A nanobody against a bacterial CdiA-CT RNase A domain

Let us begin with a proline, a rigid little ring in a loop of our target, a CdiA-CT RNase A domain-containing protein from Actinomycetota.

Here is the target: MAHKFTLNQQPAQTRKAHMGGGTGGGYSSQSSNLSSNIKDLATKYPLNSEGKFGKPGVGKSTQQVPSKDPLATGKEFFKKLSVGGKTKDLANGKGKITTFPDKSTIVFRPVSTSDGSPAMSVIVKGPSGLDYKIHFVKEVG

And here is the starting nanobody, numbered sequentially along the chain, not by an antibody scheme: EVQLVESGGGLVQAGESLRLSCAASGSLLIDLQMGWYRQPPGKQREGVAAIIMPDIIVYAESVKGRFAISKANAKNTVYLQMNSLRPEDTAVYYCKVRLYGVDYWGQGTQVTVSS

Structure prediction before any mutation:
Amino acid sequence: MAHKFTLNQQPAQTRKAHMGGGTGGGYSSQSSNLSSNIKDLATKYPLNSEGKFGKPGVGKSTQQVPSKDPLATGKEFFKKLSVGGKTKDLANGKGKITTFPDKSTIVFRPVSTSDGSPAMSVIVKGPSGLDYKIHFVKEVG
Amino acid sequence: EVQLVESGGGLVQAGESLRLSCAASGSLLIDLQMGWYRQPPGKQREGVAAIIMPDIIVYAESVKGRFAISKANAKNTVYLQMNSLRPEDTAVYYCKVRLYGVDYWGQGTQVTVSS
Repeated sequence: MAHKFTLNQQPAQTRKAHMGGGTGGGYSSQSSNLSSNIKDLATKYPLNSEGKFGKPGVGKSTQQVPSKDPLATGKEFFKKLSVGGKTKDLANGKGKITTFPDKSTIVFRPVSTSDGSPAMSVIVKGPSGLDYKIHFVKEVG
Repeated sequence: EVQLVESGGGLVQAGESLRLSCAASGSLLIDLQMGWYRQPPGKQREGVAAIIMPDIIVYAESVKGRFAISKANAKNTVYLQMNSLRPEDTAVYYCKVRLYGVDYWGQGTQVTVSS
């Protein structure tokens, strides 16, 4: 049974007057851009106590996000998490990868090799980094 | 190498407050993911509150509005303020830090809330 956490409200972004520190900028010290993206997405999709989306999945280090439209939800995750990163297509049309300046990475595969579900790998770099996979699965009932 | 020591637990009556502390040594807590977990009697350990990123805090639904997690970087300490305590909050409370893929846990502190 997955525990569900909701994000305590903080300003998603505090803009300093005209100093270079804007979000969504592409590179330099951009770990805050992924953090901001996670915070924004977490207003709709709660994080658990480990900072992961979804509930425990079947495999090790996997989570599940139930959805009426798993592909659409996976695309929503990828779009929102990728803001400010550099996005490239994977070979043979198999999906997309976004890389941030700190080497954090989001990989979205509309059809995963493990079970065919849309899936996303989430790699957050840093001393408390995360490396896990999300499967977007059809709601049951 | 990280050592965590919880304190502040005890026996209190329903409606009262407690503040738990988790003092860390062996590494600075700045920018680390940290959290409080609890294990109620006869049940599995569950998450209570966590600081995931510098500005991202999460709470279990059962404690939202009553508990507040905070961090004092100068003291290398994370706190859990527990208000409006209920008997179902009775548990051993643990703090955890994730550092380079390893979870470090404290020894736990008992919180007992009588009705």

That proline, the target's P127, lay against the binder's L32, L99 and Y100. The binder's CDR2 reached a target helix carrying K39 and a loop around S49. Every structure and binding effect here was predicted by computer, and none was measured at the bench. Each trial mutated the best binder so far, the parent sequence.

Trial 1 was P54R+Y100W. In CDR2, P54 had no lasting contact; in CDR3, Y100 rested against the target's P127 and hydrogen-bonded to it, backbone to backbone. The binder was now predicted to bind more readily, and became the parent sequence. W100 kept both interactions and also covered the target's G126, while R54 found no partner. The larger ring plausibly suited this flat stretch of loop, though the binder also moved and neither mutation was tested alone.

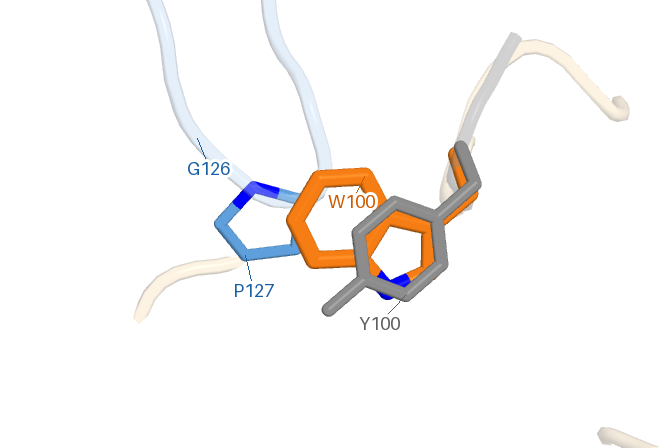
Y100W beside target G126 and P127, with the old side chain gray, the new one orange and target residues blue. Only one of the repeated predictions is pictured each time, with dashes for its possible hydrogen bonds; a bond that most other predictions lack is treated as absent in the text.

Trial 2, L32I+L99K, changed the CDR1 and CDR3 leucines that touched the target's P127. Predicted binding went downward, and the parent sequence stayed. No reliable placement emerged, so we can only suspect that a charged lysine made a poor neighbor for the proline ring.

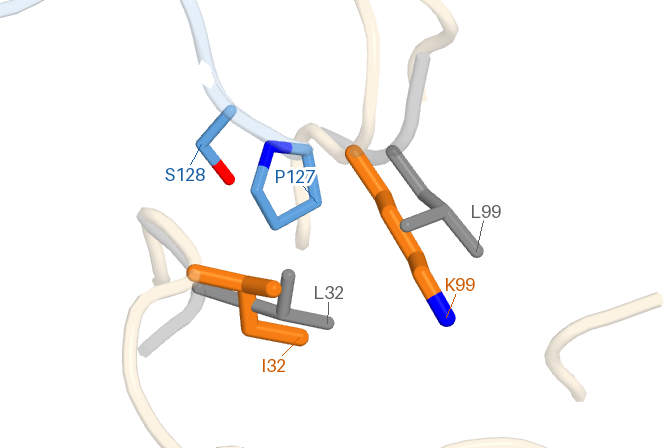
L32I+L99K near target P127 and S128, with the variant overlaid on the parent's pose.

Trial 3 was Q33H+I57N. Q33, in CDR1, hydrogen-bonded to the backbone of the target's E50 and, through its own backbone, to S128; I57, in CDR2, no longer had a regular partner. The variant was predicted to be about as good a binder as the parent sequence, and was set aside. H33 kept the S128 bond and traded E50 for contact with the target's S128 and L130, perhaps an even exchange. N57 stayed unengaged.

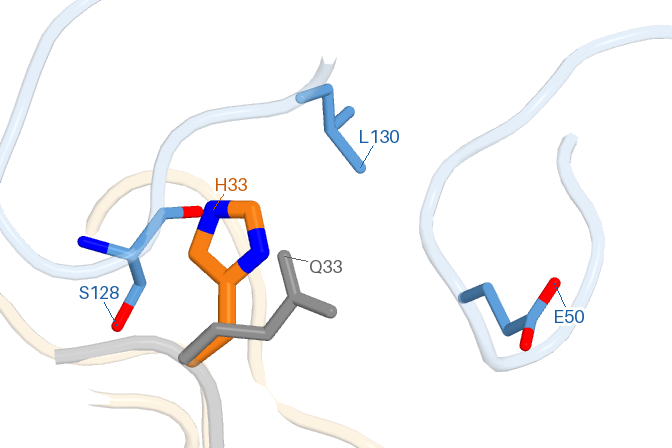
Q33H with target E50, S128 and L130, the old binder overlaid on the new pose.

Trial 4, R98L+L99W, altered CDR3, where R98's backbone bonded to the target's S128 and L99 touched P127. The binder was now expected to bind far less readily, and we dropped it. It could not be placed with confidence; the tryptophan may have crowded the target's loop.

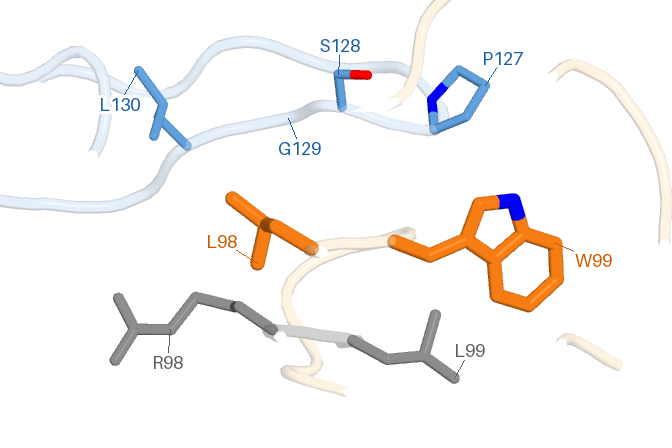
R98L+L99W near target P127, S128, G129 and L130.

Trial 5 was A50G+D55E in CDR2. A50 nestled against the target's S49, and D55 formed a salt bridge with its K39. The computed direction was downward, so neither was kept. Without a trustworthy pose the cause remained open: glycine removed a methyl group, and glutamate kept the charge but lengthened its reach.

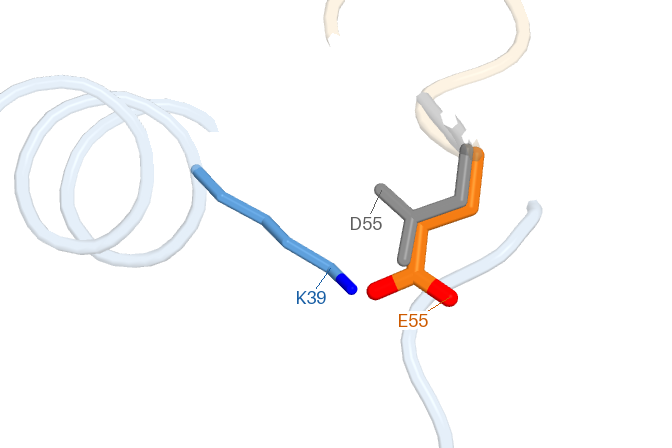
D55E near target K39, with the variant overlaid on the parent's pose.

Trial 6 was L32H+I56Y. L32 touched the target's P127, and I56, in CDR2, lay against its K39 and L47. In the model this variant bound much like the parent sequence, which stayed. Y56 added the target's A42 and a hydrogen bond to the L47 backbone, but H32 left the proline and only grazed S128. Gains and losses may have cancelled.

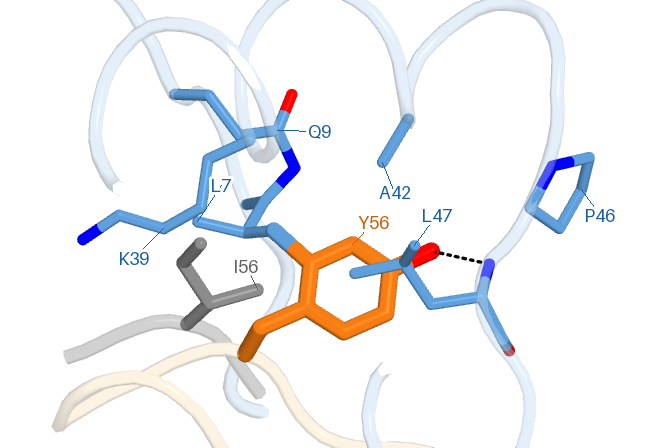
I56Y among target L7, Q9, K39, A42, P46 and L47.

Trial 7 was I57R+G101W. I57 had no regular contact, and G101, in CDR3, just brushed the target's P127. The binder was predicted to bind about as before, and the pair was left behind. R57 engaged nothing and W101 only skimmed the target's P127 and D131, so the added bulk apparently found little to hold.

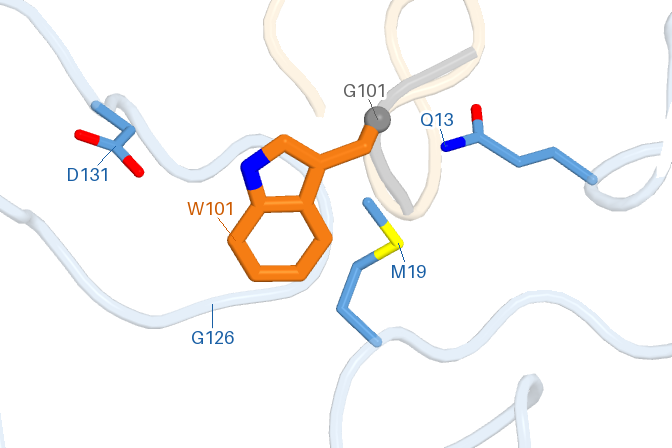
G101W with target Q13, M19, G126 and D131, the old binder overlaid on the new pose.

Trial 8 was Q33M+I56L. Q33 contacted the target's E50 and S128, and I56 its K39 and L47. Predicted binding moved upward, giving us a new parent sequence. M33 kept the backbone bond to S128 but lacked the bond to E50, and L56 retained only K39. As the binder resettled, its K96 formed a salt bridge with the target's E50. That pairing may have helped, but we could not divide the credit between the mutations.

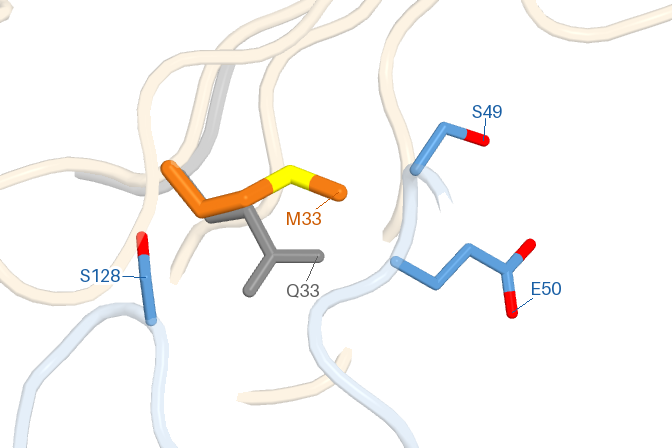
Q33M with target S49, E50 and S128, the old binder overlaid on the new pose.

Trial 9 was I30N+L99W. I30, in CDR1, had no lasting contact, while L99 touched the target's P127. The variant was a weaker predicted binder than the parent sequence and was discarded. W99 still reached the proline, as D31 now did, but L32 lost it, and the binder's M33 and R98 lost their backbone bonds to the target's S128. The big ring probably disturbed its neighbors' fit.

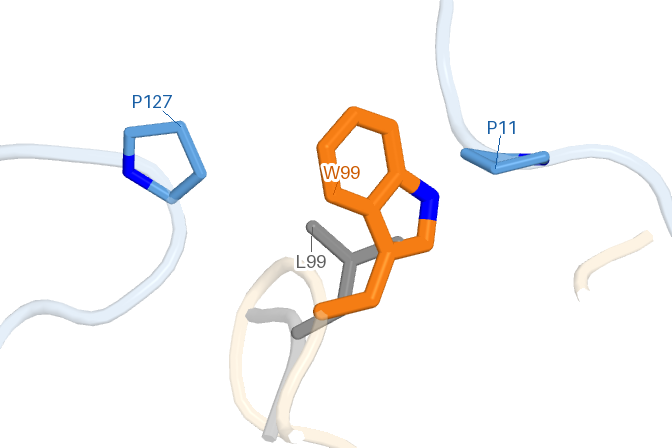
L99W with target P11 and P127, the old binder overlaid on the new pose.

Trial 10, L28I+I57G, changed a CDR1 and a CDR2 residue that had no regular target partner. The binder was now modelled as binding less readily, and the parent sequence stood. Neither replacement made contact, but A50 left the target's S49 and the K96 salt bridge to its E50 disappeared. Perhaps glycine loosened CDR2.

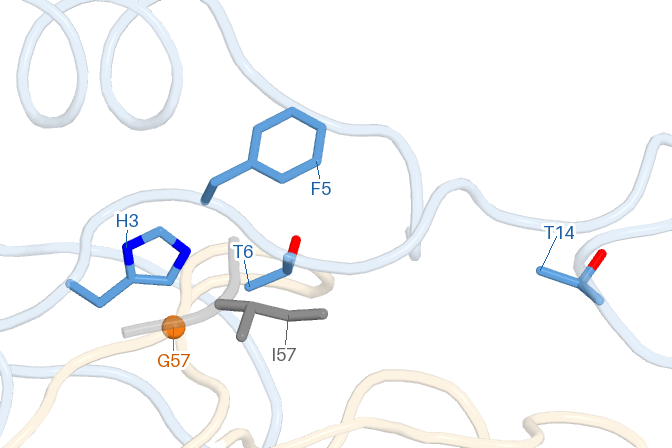
I57G with target H3, F5, T6 and T14.

Trial 11 was D31E+R54Y. D31, in CDR1, brushed the target's S29 and S128, and R54 its S29 and S31. The predicted trend was downward, and both were dropped. E31 grazed the target's S128 and Y54 its K39; such faint contacts did not explain the decline.

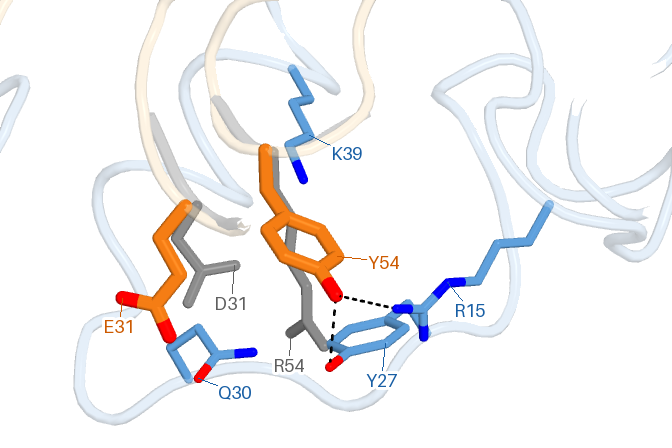
D31E+R54Y with target R15, Y27, Q30 and K39, the old binder overlaid on the new pose.

Trial 12 was R54Q+R98L. R54 skimmed the target's S29 and S31, while R98 lay against its S128 and bonded to it through the backbone. The variant's predicted binding was little different from that of the parent sequence, which remained. Q54 had no partner, and L98 preserved both S128 interactions. Arginine's charge thus seemed dispensable, pointing toward L99W as the trouble in trial 4.

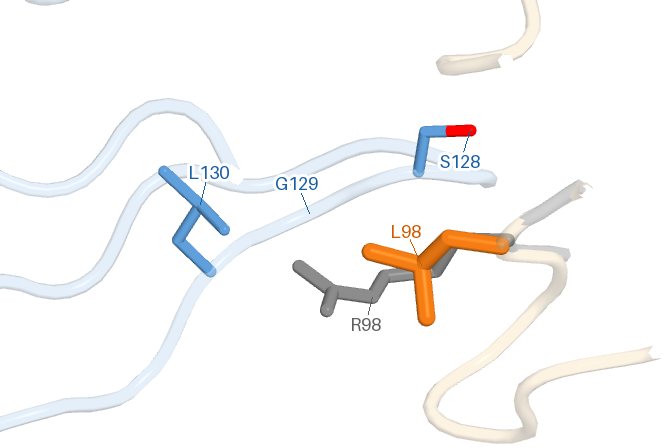
R98L with target S128, G129 and L130, the old binder overlaid on the new pose.

Trial 13 was I52V+I57P in CDR2. I52 touched the target's L47 and G51, and I57 was unengaged. The binder was now predicted to bind more readily, and took over as the parent sequence. V52 kept only G51, P57 made no lasting contact, and M53 lost a backbone bond to the target's K39. Contacts did not explain the gain. Proline may have stiffened the loop, consistent with the decline when glycine sat there, though each came with another mutation.

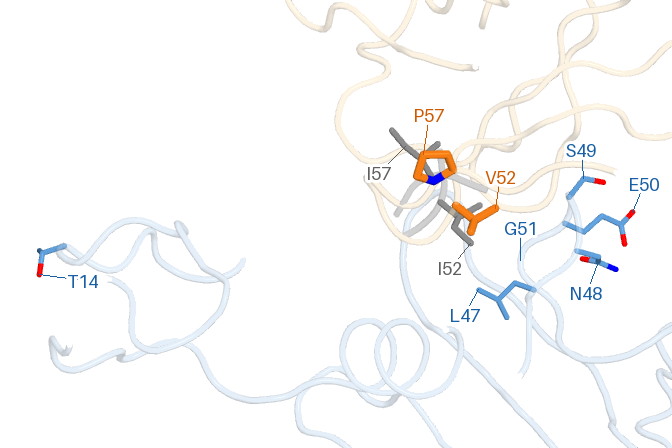
I52V+I57P with target T14, L47, N48, S49, E50 and G51.

Trial 14 was V58D+L99F. V58, in CDR2, rested against the target's L47, and L99 against its P127. Computed binding fell steeply, and the pair was rejected. No dependable pose was found. A charge beside leucine and a bulkier ring beside proline were both plausible causes.

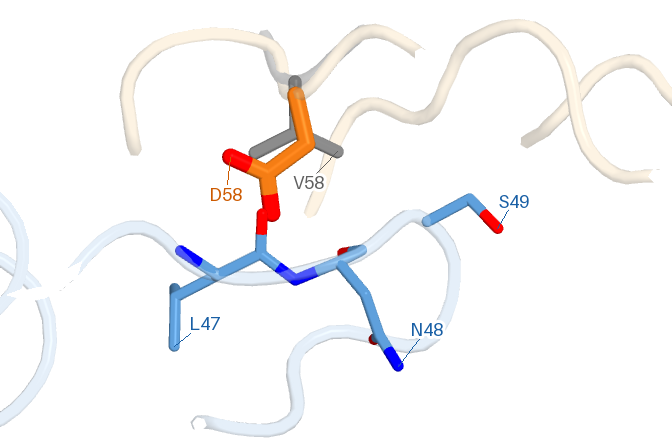
V58D near target L47, N48 and S49, with the variant overlaid on the parent's pose.

Trial 15 was L32E+R98H. L32 touched the target's P127, and R98 held its S128. The variant came out a weaker predicted binder than the parent sequence and was not kept. E32 only brushed the loop, and H98 touched S128 without the backbone bond, although the binder's D31 gained one. Glutamate was probably a poor substitute for a nonpolar contact with proline.

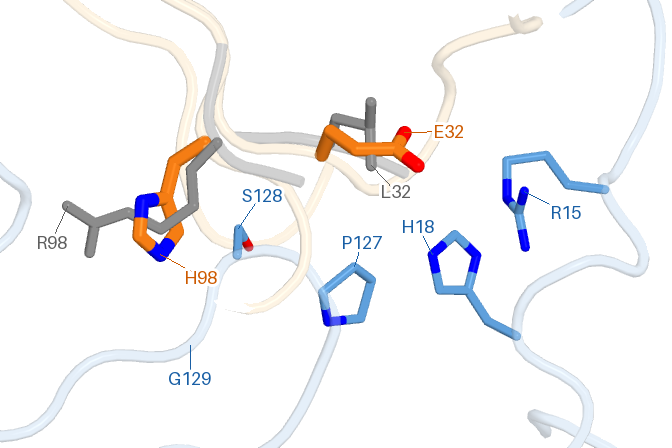
L32E+R98H with target R15, H18, P127, S128 and G129, the old binder overlaid on the new pose.

Trial 16, D55R+L99P, replaced the salt-bridge partner of the target's K39 and a leucine against its P127. The binder was now expected to bind far less readily, so the parent sequence stayed. No convincing placement emerged. Arginine would be repelled by the lysine, and proline could distort CDR3.

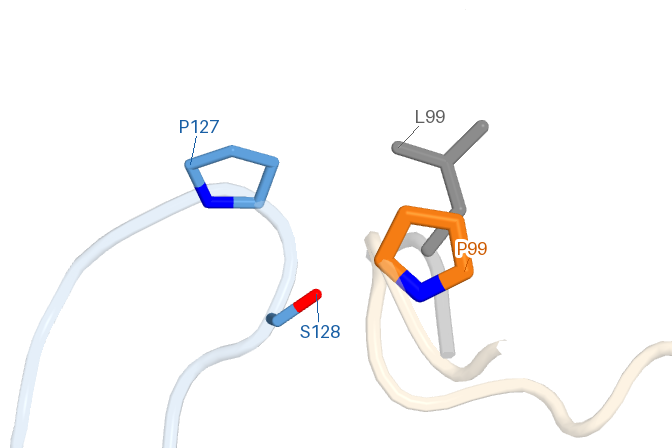
L99P near target P127 and S128, with the variant overlaid on the parent's pose.

Trial 17 was M33L+L56N. M33 lay against the target's E50 with its backbone bonded to S128, and L56 touched K39. The predicted direction was sharply downward, and we kept neither. The pose was unresolved, but polar asparagine may have fitted poorly against the lysine's hydrocarbon stem.

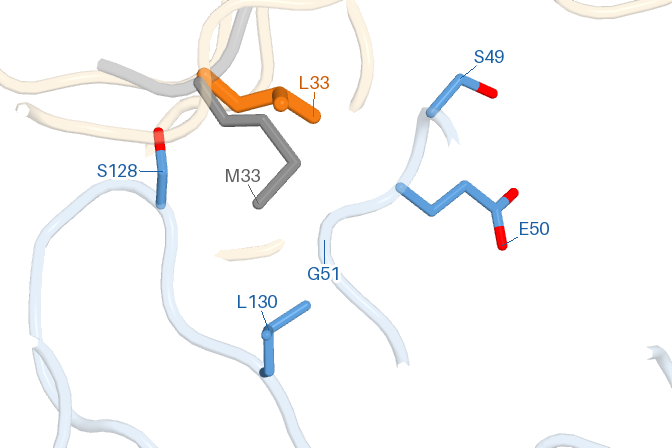
M33L near target S49, E50, G51, S128 and L130, with the variant overlaid on the parent's pose.

Trial 18, M33L+V58H, changed that same methionine and the valine against the target's L47. The variant was a far weaker predicted binder than the parent sequence and was discarded. Again the model could not place it reliably. The shared M33L raised suspicion that leucine fitted badly where glutamine, histidine and methionine had served, but both partner mutations also replaced nonpolar contacts.

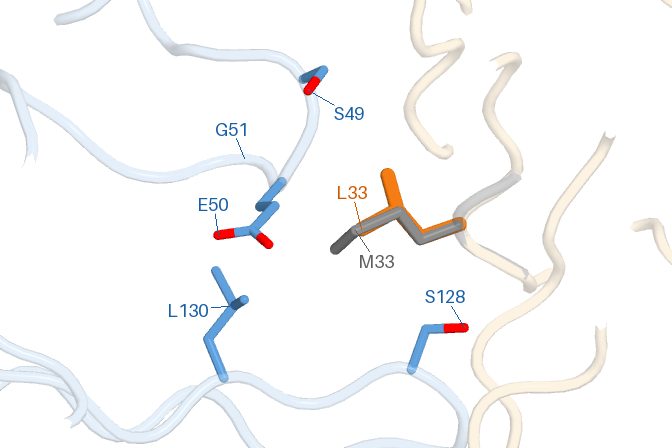
M33L beside target S49, E50, G51, S128 and L130, with the variant overlaid on the parent's pose.

The best design was therefore that of trial 13, carrying Q33M+I52V+P54R+I56L+I57P+Y100W. Its predicted binding was far better than the starting nanobody's, with moderate confidence in the interface.

Here is its sequence: EVQLVESGGGLVQAGESLRLSCAASGSLLIDLMMGWYRQPPGKQREGVAAIVMRDLPVYAESVKGRFAISKANAKNTVYLQMNSLRPEDTAVYYCKVRLWGVDYWGQGTQVTVSS

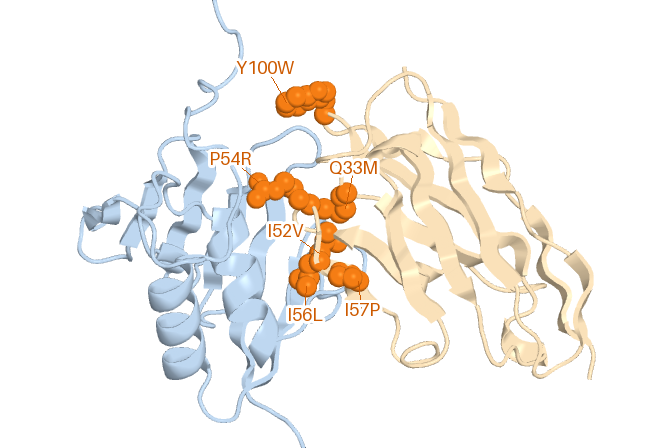
The whole final complex, with the target pale blue, the binder pale orange and side chains differing from the start as orange spheres.

So what did this target want? Around its P127, the predictions favored leucines at binder positions 32 and 99 and tryptophan at 100. Its S128 took backbone bonds from binder positions 33 and 98, with methionine favored at 33 and either arginine or leucine serving at 98. On the target's helix, they favored M53 against S35, I38 and K39, with D55 pairing with K39 and L56 alongside; R54 sat near that like charge and was not clearly needed. The target's L47, S49 and G51 were met by the binder's small nonpolar V58, A50 and V52, with P57 possibly bracing the loop.

Since mutations came in pairs, the warnings are inferences. The predictions favored leaving L99 and D55 alone, avoiding leucine at 33 and glycine at 50 or 57, and keeping charged or polar side chains away from 58 and glutamate away from 32.